Side-chain swaps in a nanobody against an ACT domain-containing protein

The target is an ACT domain-containing protein from Phycisphaerae bacterium: MAEIRQHIVAEVHDEAGKLSELTDRIKFAGVNIQAMCGWSEKGRGHVMFLTDDNDKAVEAIGPVVDNVRTEEVVCVMVPNRPGALSEVAHKVGDIGIFIKAIYAGPDDETEAMIILSTDNNARAVAEIA

The starting nanobody, numbered sequentially along its chain, is: QVQLQESGGGLVQAGGSLRLSCAASGRIRGIQMIGWFRQAPGKEREFVATIFLDVGLTYYTDSVKGRFTISRDNAKNTVYLQMNSLKPDDTAVYYCAAQSAMAFEGFPLMDDVYWGQGTQVTVSS

This is the structural model for those sequences.
């Protein structure tokens, strides 16, 4: 139900077309993006990727990003129904764990993937499980 | 616009070799990657091999490693896929694809992947 994985965190010069450039490079390296999230802050772009081969993805995008690294995250498969995300957030938040980032991966008719970066991922996994 | 012209497909016996070519023309300044994808009957198009022209890196799907080699002609905008030790499972339409980083004044790059028309490779057993 919940597990620790790694995702990619990249920082880029915030310009038009950069996200497409990153996703194209990952595709042309033969790597699938399972989830992603991006935002812009103070003229810089930030992107997080969950992929099926982070090493290849990092190598492929490295030449065109300002910074790239991998970080641990918690991946949770939840029922695809109203309130499922709120339940996870309450479990983690009620014991004082700080959620640094949260984003959604692909879903199907029965399940959805939720990705959490927290200040204590091991404890978060134990609480959700 | 970038135009891609594949050549080199055909019928070959298992264990044989073919060399595919992908010639890029048109507005070719800024092409970052040229790769090969293939689609067998009843299956989805899948990644085969790519060369990243800006950094010289190459990538291959696992099933072709050691048998296929992607390369470029230093003097031309042409990329080759040398396919050795061909197997019946390699039978597919092979597509050349290129990604170009083109930006028009003030407009973001949209989907800028260009595809060739494909070339049939048939490996008989």
């Amino acid at each position: 139900m919940a597990e620790i994985r790694q995702h990619i965190v990249a920082e880029v010069h915030d310009e038009a077309g950069k996200l497409s450039e990153l996703t194209d490079r990952i595709k042309f390296a033969g790597v699938n993006i399972q989830a992603m999230c991006g935002w812009s802050e103070k003229g810089r772009g930030h992107v997080m990727f969950l992929t099926d081969d982070n090493d290849k993805a990092v190598e492929a995008i490295g030449p065109v990003v300002d910074n790239v690294r991998t970080e641990e995250v918690v991946c949770v498969m939840v029922p695809n129904r109203p309130g499922a995300l709120s339940e996870v957030a309450h479990k983690v938040g009620d014991i004082g764990i700080f959620i640094k980032a949260i984003y959604a991966g692909p879903d199907d008719e029965t399940e959805a993937m939720i990705i959490l970066s927290t200040d204590n991922n091991a404890r978060a996994v134990a609480e959700i499980a | 616009q970038v135009q891609l012209q594949e050549s080199g497909g055909g019928l070959v016996q298992a264990g044989g070799s073919l060399r595919l070519s992908c010639a890029a023309s048109g507005r070719i300044r800024g092409i970052q990657m040229i790769g090969w994808f293939r689609q067998a009957p009843g299956k989805e198009r899948e990644f085969v091999a790519t060369i990243f022209l800006d950094v010289g890196l190459t990538y291959y799907t696992d099933s072709v490693k050691g048998r296929f080699t992607i390369s470029r002609d230093n003097a031309k905008n042409t990329v080759y896929l040398q396919m050795n030790s061909l197997k019946p499972d390699d039978t597919a339409v092979y597509y050349c694809a290129a990604q170009s980083a083109m930006a028009f004044e003030g407009f973001p790059l949209m989907d800028d992947v260009y595809w060739g028309q494909g070339t049939q490779v048939t490996v008989s057993s």

Every structure and every change in binding here is a model's prediction, with nothing measured.

The first step is M33F/D54F/M110E, and predicted affinity falls sharply. In the starting design, M33 in CDR1 rests against target D24, R25 and F28, D54 in CDR2 forms a salt bridge with target R25, and M110 in CDR3 makes no lasting contact. The variant cannot be placed reliably, perhaps because it removes that charge pair while adding bulky rings. The start remains the current lead.

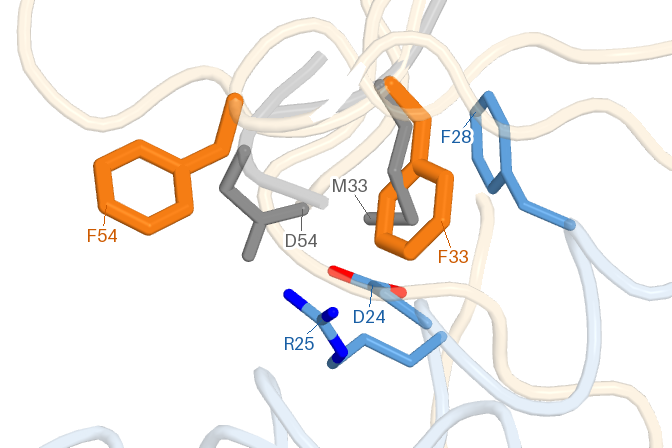
D54F and M33F laid onto the earlier pose, with old side chains gray, new ones orange and target D24, R25 and F28 blue. Throughout, dashed lines are the polar contacts of just the one model drawn; the description keeps to bonds found in a majority of the models.

Next, M33I/M110L outperforms the start in silico and becomes the current lead. The branched I33 keeps target R25 and F28 but leaves D24, while L110 still has no steady partner. Its CDR3 neighbors gain contacts: L109 with target K18 and E21, and D111 through a hydrogen bond to target S20. The loop may settle better, though neither swap can be credited alone.

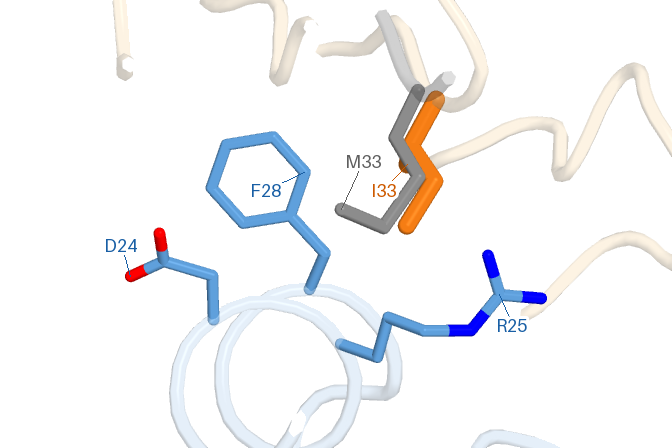
M33I beside target D24, R25 and F28.

With I33L/Q99L, predicted affinity drops steeply, and the pair is discarded. L33 touches target R25 and F28 as I33 did, while position 99 in CDR3 moves from target F28 to D24. Binder Q32 gains a hydrogen bond to target E21, but the recently gained L109 contacts and D111 hydrogen bond disappear, which may account for the loss.

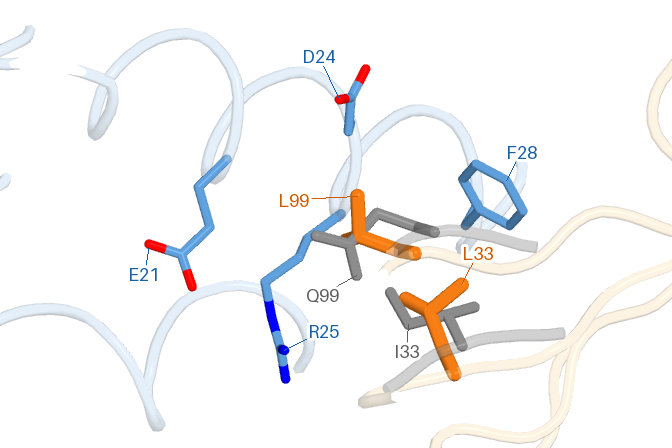
Q99L and I33L with target E21, D24, R25 and F28.

F52M/Q99N underperforms the current lead in silico by a wide margin. The F52 ring in CDR2 had covered target R25, F28, A29 and A60, and Q99 had reached target F28. No dependable complex emerges, so it is only an inference that flexible methionine and shorter asparagine fill these spaces poorly.

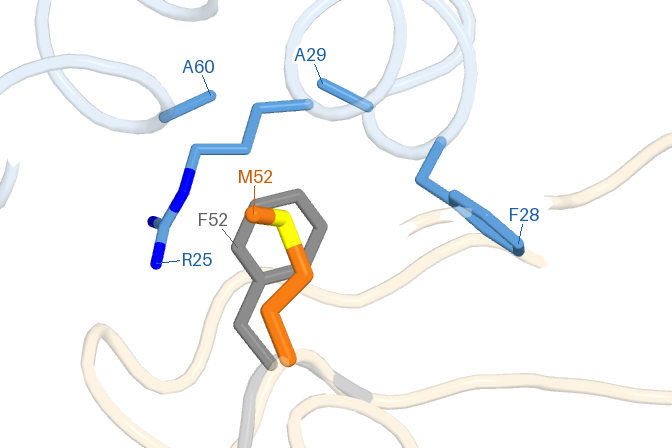
F52M among target R25, F28, A29 and A60.

The step Q32E/F52V/D54W brings a large fall in predicted affinity. All three original residues engage target R25: Q32 in CDR1 by a hydrogen bond, F52 by packing and D54 by a salt bridge. Changing so much around one arginine plausibly explains why the variant's placement is uncertain.

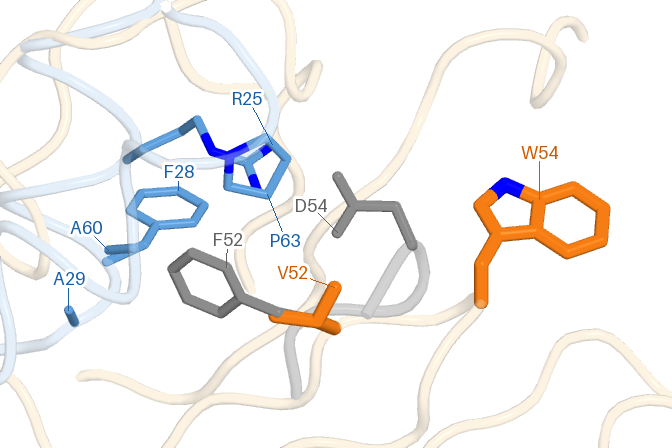
F52V and D54W overlaid on the earlier pose, with target R25, F28, A29, A60 and P63.

For I33K/A98R/D111Q, predicted affinity falls far below the current lead's. I33 had packed against target R25 and F28, A98 in CDR3 had grazed target F28, and D111 had hydrogen-bonded to target S20. The model finds no convincing arrangement. Long, positive side chains probably suit neither the nonpolar ring nor the nearby arginine.

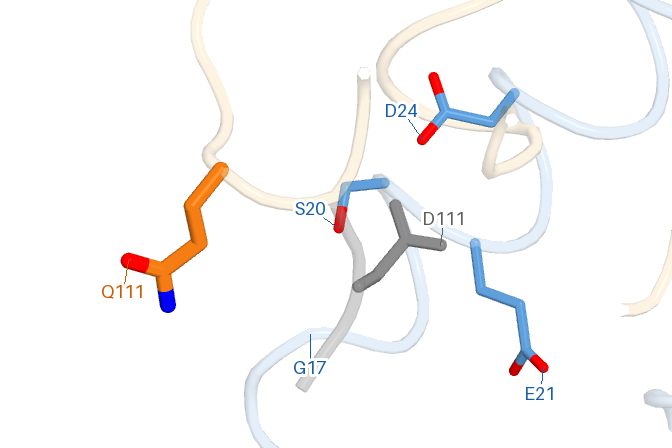
D111Q set onto the earlier pose near target G17, S20, E21 and D24.

F52H/L57N strongly underperforms in silico. Both swaps make CDR2 more polar, replacing the ring over target F28 and A29 and the leucine against target E59. Lost hydrophobic packing is a reasonable guess, although the new complex is too uncertain to show it.

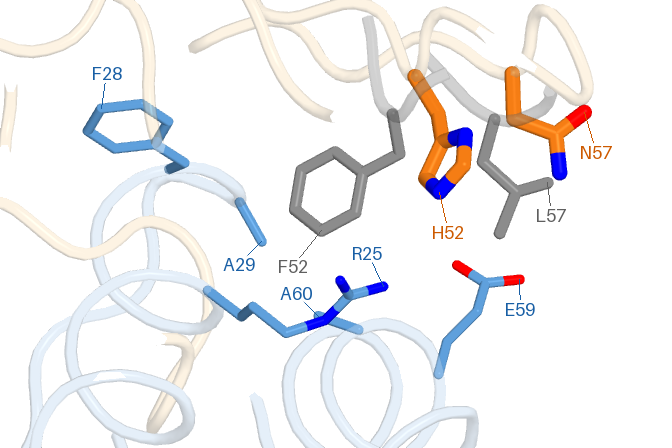
F52H and L57N on the earlier pose, beside target R25, F28, A29, E59 and A60.

With L57K/Q99L/A101R, predicted affinity rises, and all three swaps join the current lead. K57 adds a salt bridge to target E59, which leucine could only lean on. L99 spans target D24, R25 and F28, where glutamine met only F28. In CDR3, R101 turns simple packing with target E21 into a salt bridge, despite approaching the positive target K18. Binder D54 picks up target P63, and L109 loses its contacts. The new charge pairs may drive the gain. Q99L also featured in a losing step, so it cannot be judged apart from its companions.

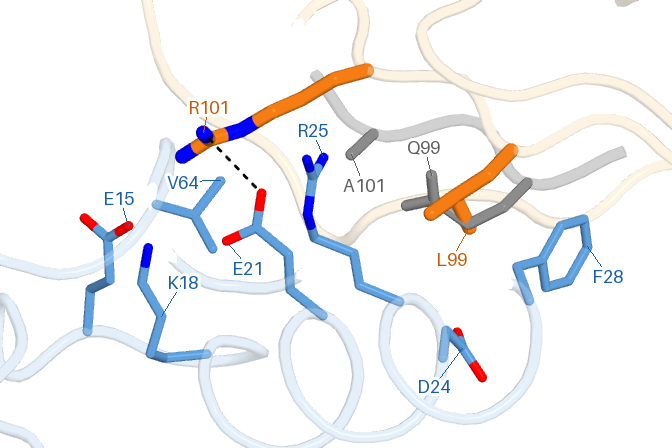
Q99L and A101R with target K18, E21, D24, R25 and F28.

V55I/M102S/F107K outperforms the current lead in silico and is carried forward. The slightly larger I55 in CDR2 meets target P63 as valine did, while D54 lets go of that proline. CDR3 positions 102 and 107 have no stable target contact before or after. The contacts do not explain this gain.

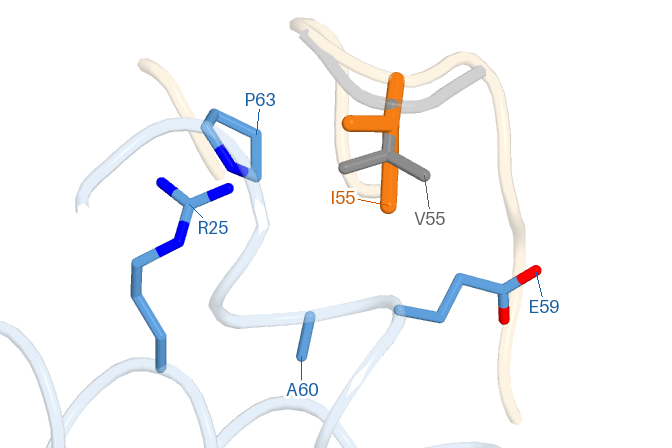
V55I near target R25, E59, A60 and P63.

After G56N/D111S, predicted affinity is essentially unchanged, so the current lead stays. Binder position 56 in CDR2 has no steady partner either way. S111 removes a negative charge near target D24 but only brushes target E21, where aspartate had packed, and V113 gains contact with target D24. Reduced repulsion and reduced packing may cancel.

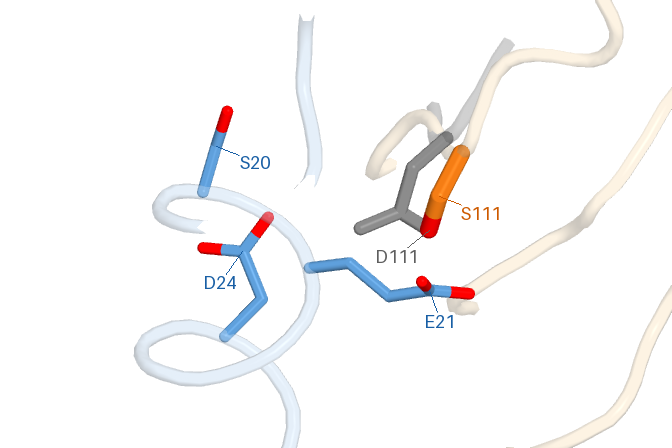
D111S beside target S20, E21 and D24.

F52V/Y59W/D111H underperforms in silico. The small V52 loses all of the ring's contacts. In CDR2, W59 lies along target A29, K56, E59 and A60 but lacks tyrosine's hydrogen bond to target E59. H111 gains a hydrogen bond to target D24, and some packing appears elsewhere. These gains apparently cannot cover the losses, which include D54's bridge to target R25 and I55's contact with target P63.

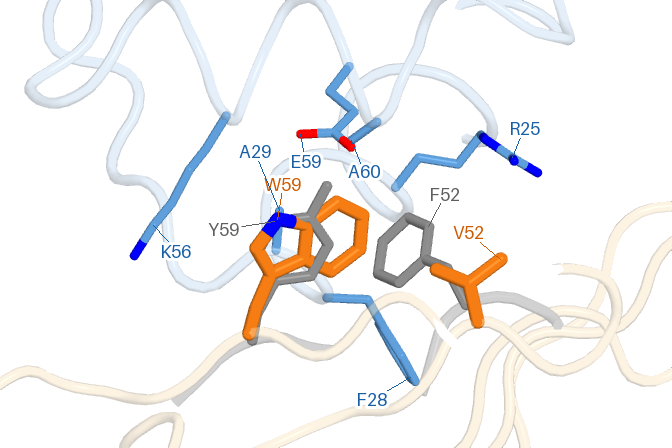
Y59W and F52V against target R25, F28, A29, K56, E59 and A60.

Swapping in F52L/K57T/D111E lowers predicted affinity. Although hydrophobic, L52 does not hold phenylalanine's contacts, and T57 gives up the salt bridge to target E59. The longer E111 pairs with target R25 but sits near the like-charged target E21. Meanwhile, D54 and R101 lose their bridges to those same residues, suggesting that the new charge pair comes at the expense of existing ones.

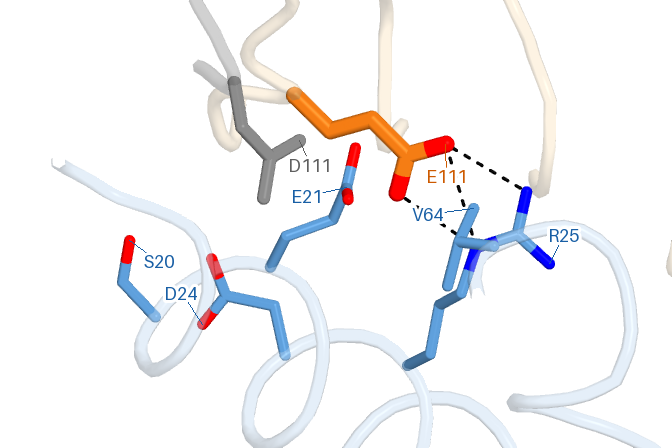
D111E with target S20, E21, D24, R25 and V64.

F52E/Y59K sends predicted affinity sharply down, leaving no trustworthy pose. Both aromatic rings had rested on target A29. Glutamate probably fits that nonpolar patch badly, while lysine may be repelled by target K56, which Y59 had packed against.

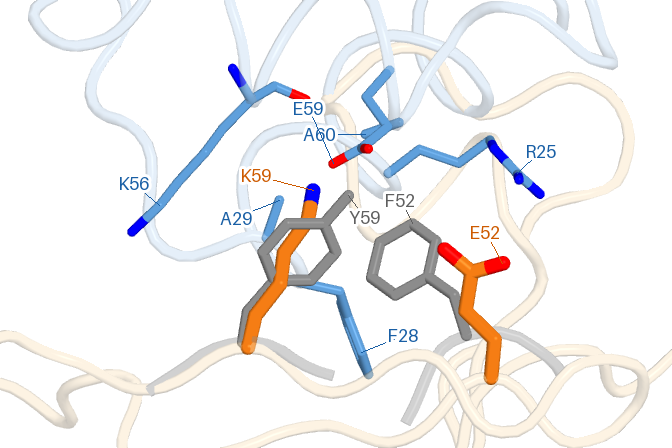
F52E and Y59K superimposed on the earlier pose, with target R25, F28, A29, K56, E59 and A60.

L99Y/R101G underperforms the current lead in silico. Y99 retains target D24 and F28 but loses R25, and G101, lacking a side chain, cannot bridge to target E21. This fits a useful role for the arginine, though either swap could be responsible.

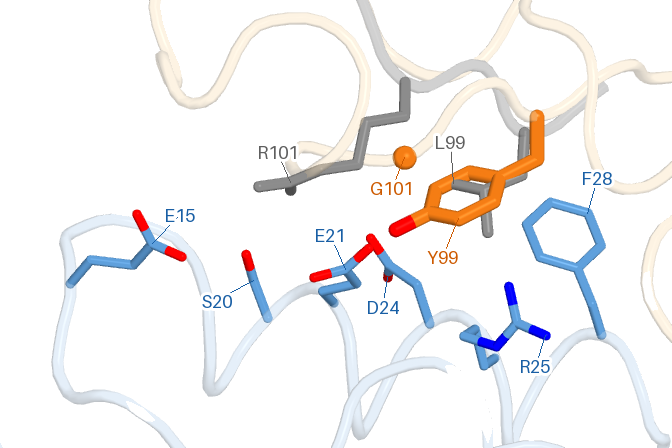
L99Y and R101G near target E21, D24, R25 and F28.

With T50N/F52S/Y59M, predicted affinity falls a long way. T50 in CDR2 had both touched target F28 and hydrogen-bonded to its backbone, with F52 and Y59 covering the adjoining surface. The variant has no reliable placement, plausibly because it sheds both rings while disturbing that bond.

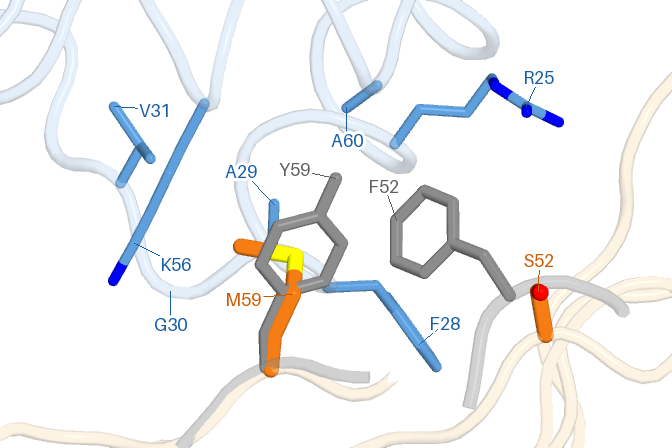
Y59M and F52S mapped onto the earlier pose, with target R25, F28, A29, K56 and A60.

The pair I33Y/T50F underperforms heavily in silico. Two compact, branched residues that touch target F28 become large rings, and phenylalanine cannot supply threonine's hydrogen bond. Crowding seems likely, but the predicted complex is too doubtful to confirm it.

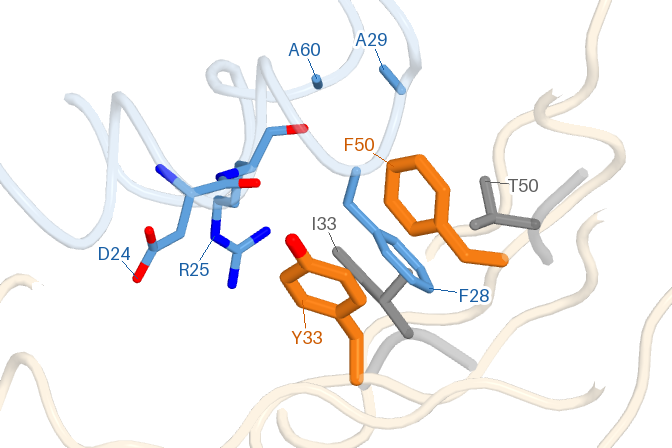
I33Y and T50F around target D24, R25, F28, A29 and A60.

T50V/I55V/Y59I produces a steep fall in predicted affinity. V50 still touches target F28 but lacks the hydroxyl that bonded to its backbone. I59 likewise keeps packing without a hydrogen bond to target E59, and V55 stays on target P63. The pose shifts, separating framework residue F37 from target K27, and F52 from target F28 and A29. The two hydroxyls may help hold the nanobody in register.

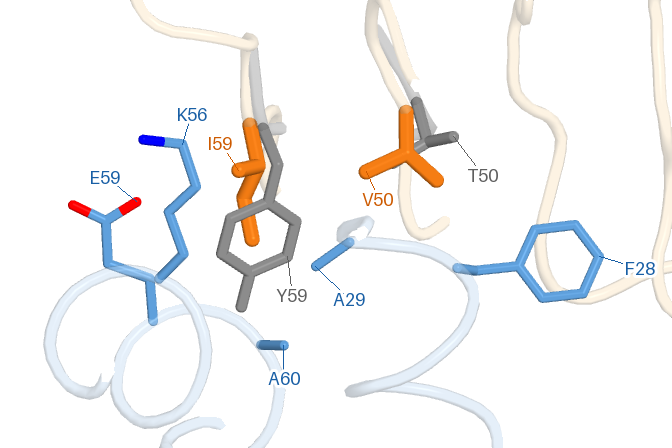
Y59I and T50V, with the old binder laid onto the new pose, beside target F28, A29, K56, E59 and A60.

The best design carries M33I/V55I/L57K/Q99L/A101R/M102S/F107K/M110L and far outperforms the start in silico, with a confidently predicted interface: QVQLQESGGGLVQAGGSLRLSCAASGRIRGIQIIGWFRQAPGKEREFVATIFLDIGKTYYTDSVKGRFTISRDNAKNTVYLQMNSLKPDDTAVYYCAALSRSAFEGKPLLDDVYWGQGTQVTVSS

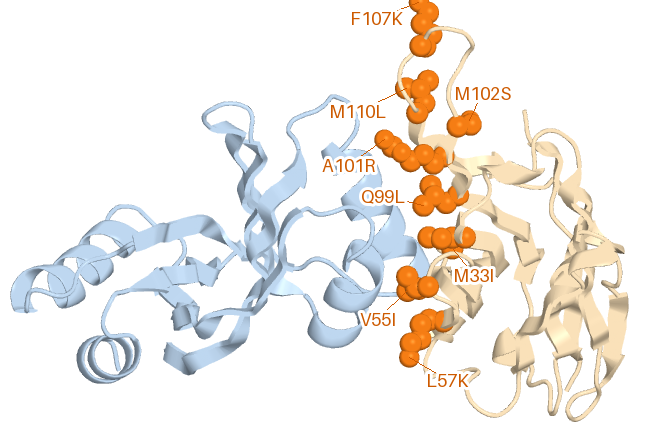
The final complex, with the target pale blue, the binder pale orange and side chains that differ from the start as orange spheres.

The predictions favor a binder that surrounds target F28 with a mostly nonpolar pocket: I33, framework residues F37 and F47, T50, F52, A97, L99 and V113. They favor phenylalanine at binder position 52, since every variant replacing it does worse, though always alongside other swaps. They also favor hydroxyl-bearing T50 and Y59, bonded to the target's F28 backbone and to target E59, and a branched hydrophobic residue at 55 against target P63.

Around that core, the preferred designs match charges: D54 with target R25, supported by a hydrogen bond from Q32, then K57 with target E59 and R101 with target E21. On these predictions, the things to avoid are smaller or polar residues at binder position 52, rings at 33 or 50, positive charge beside target F28, and new contacts that displace established salt bridges.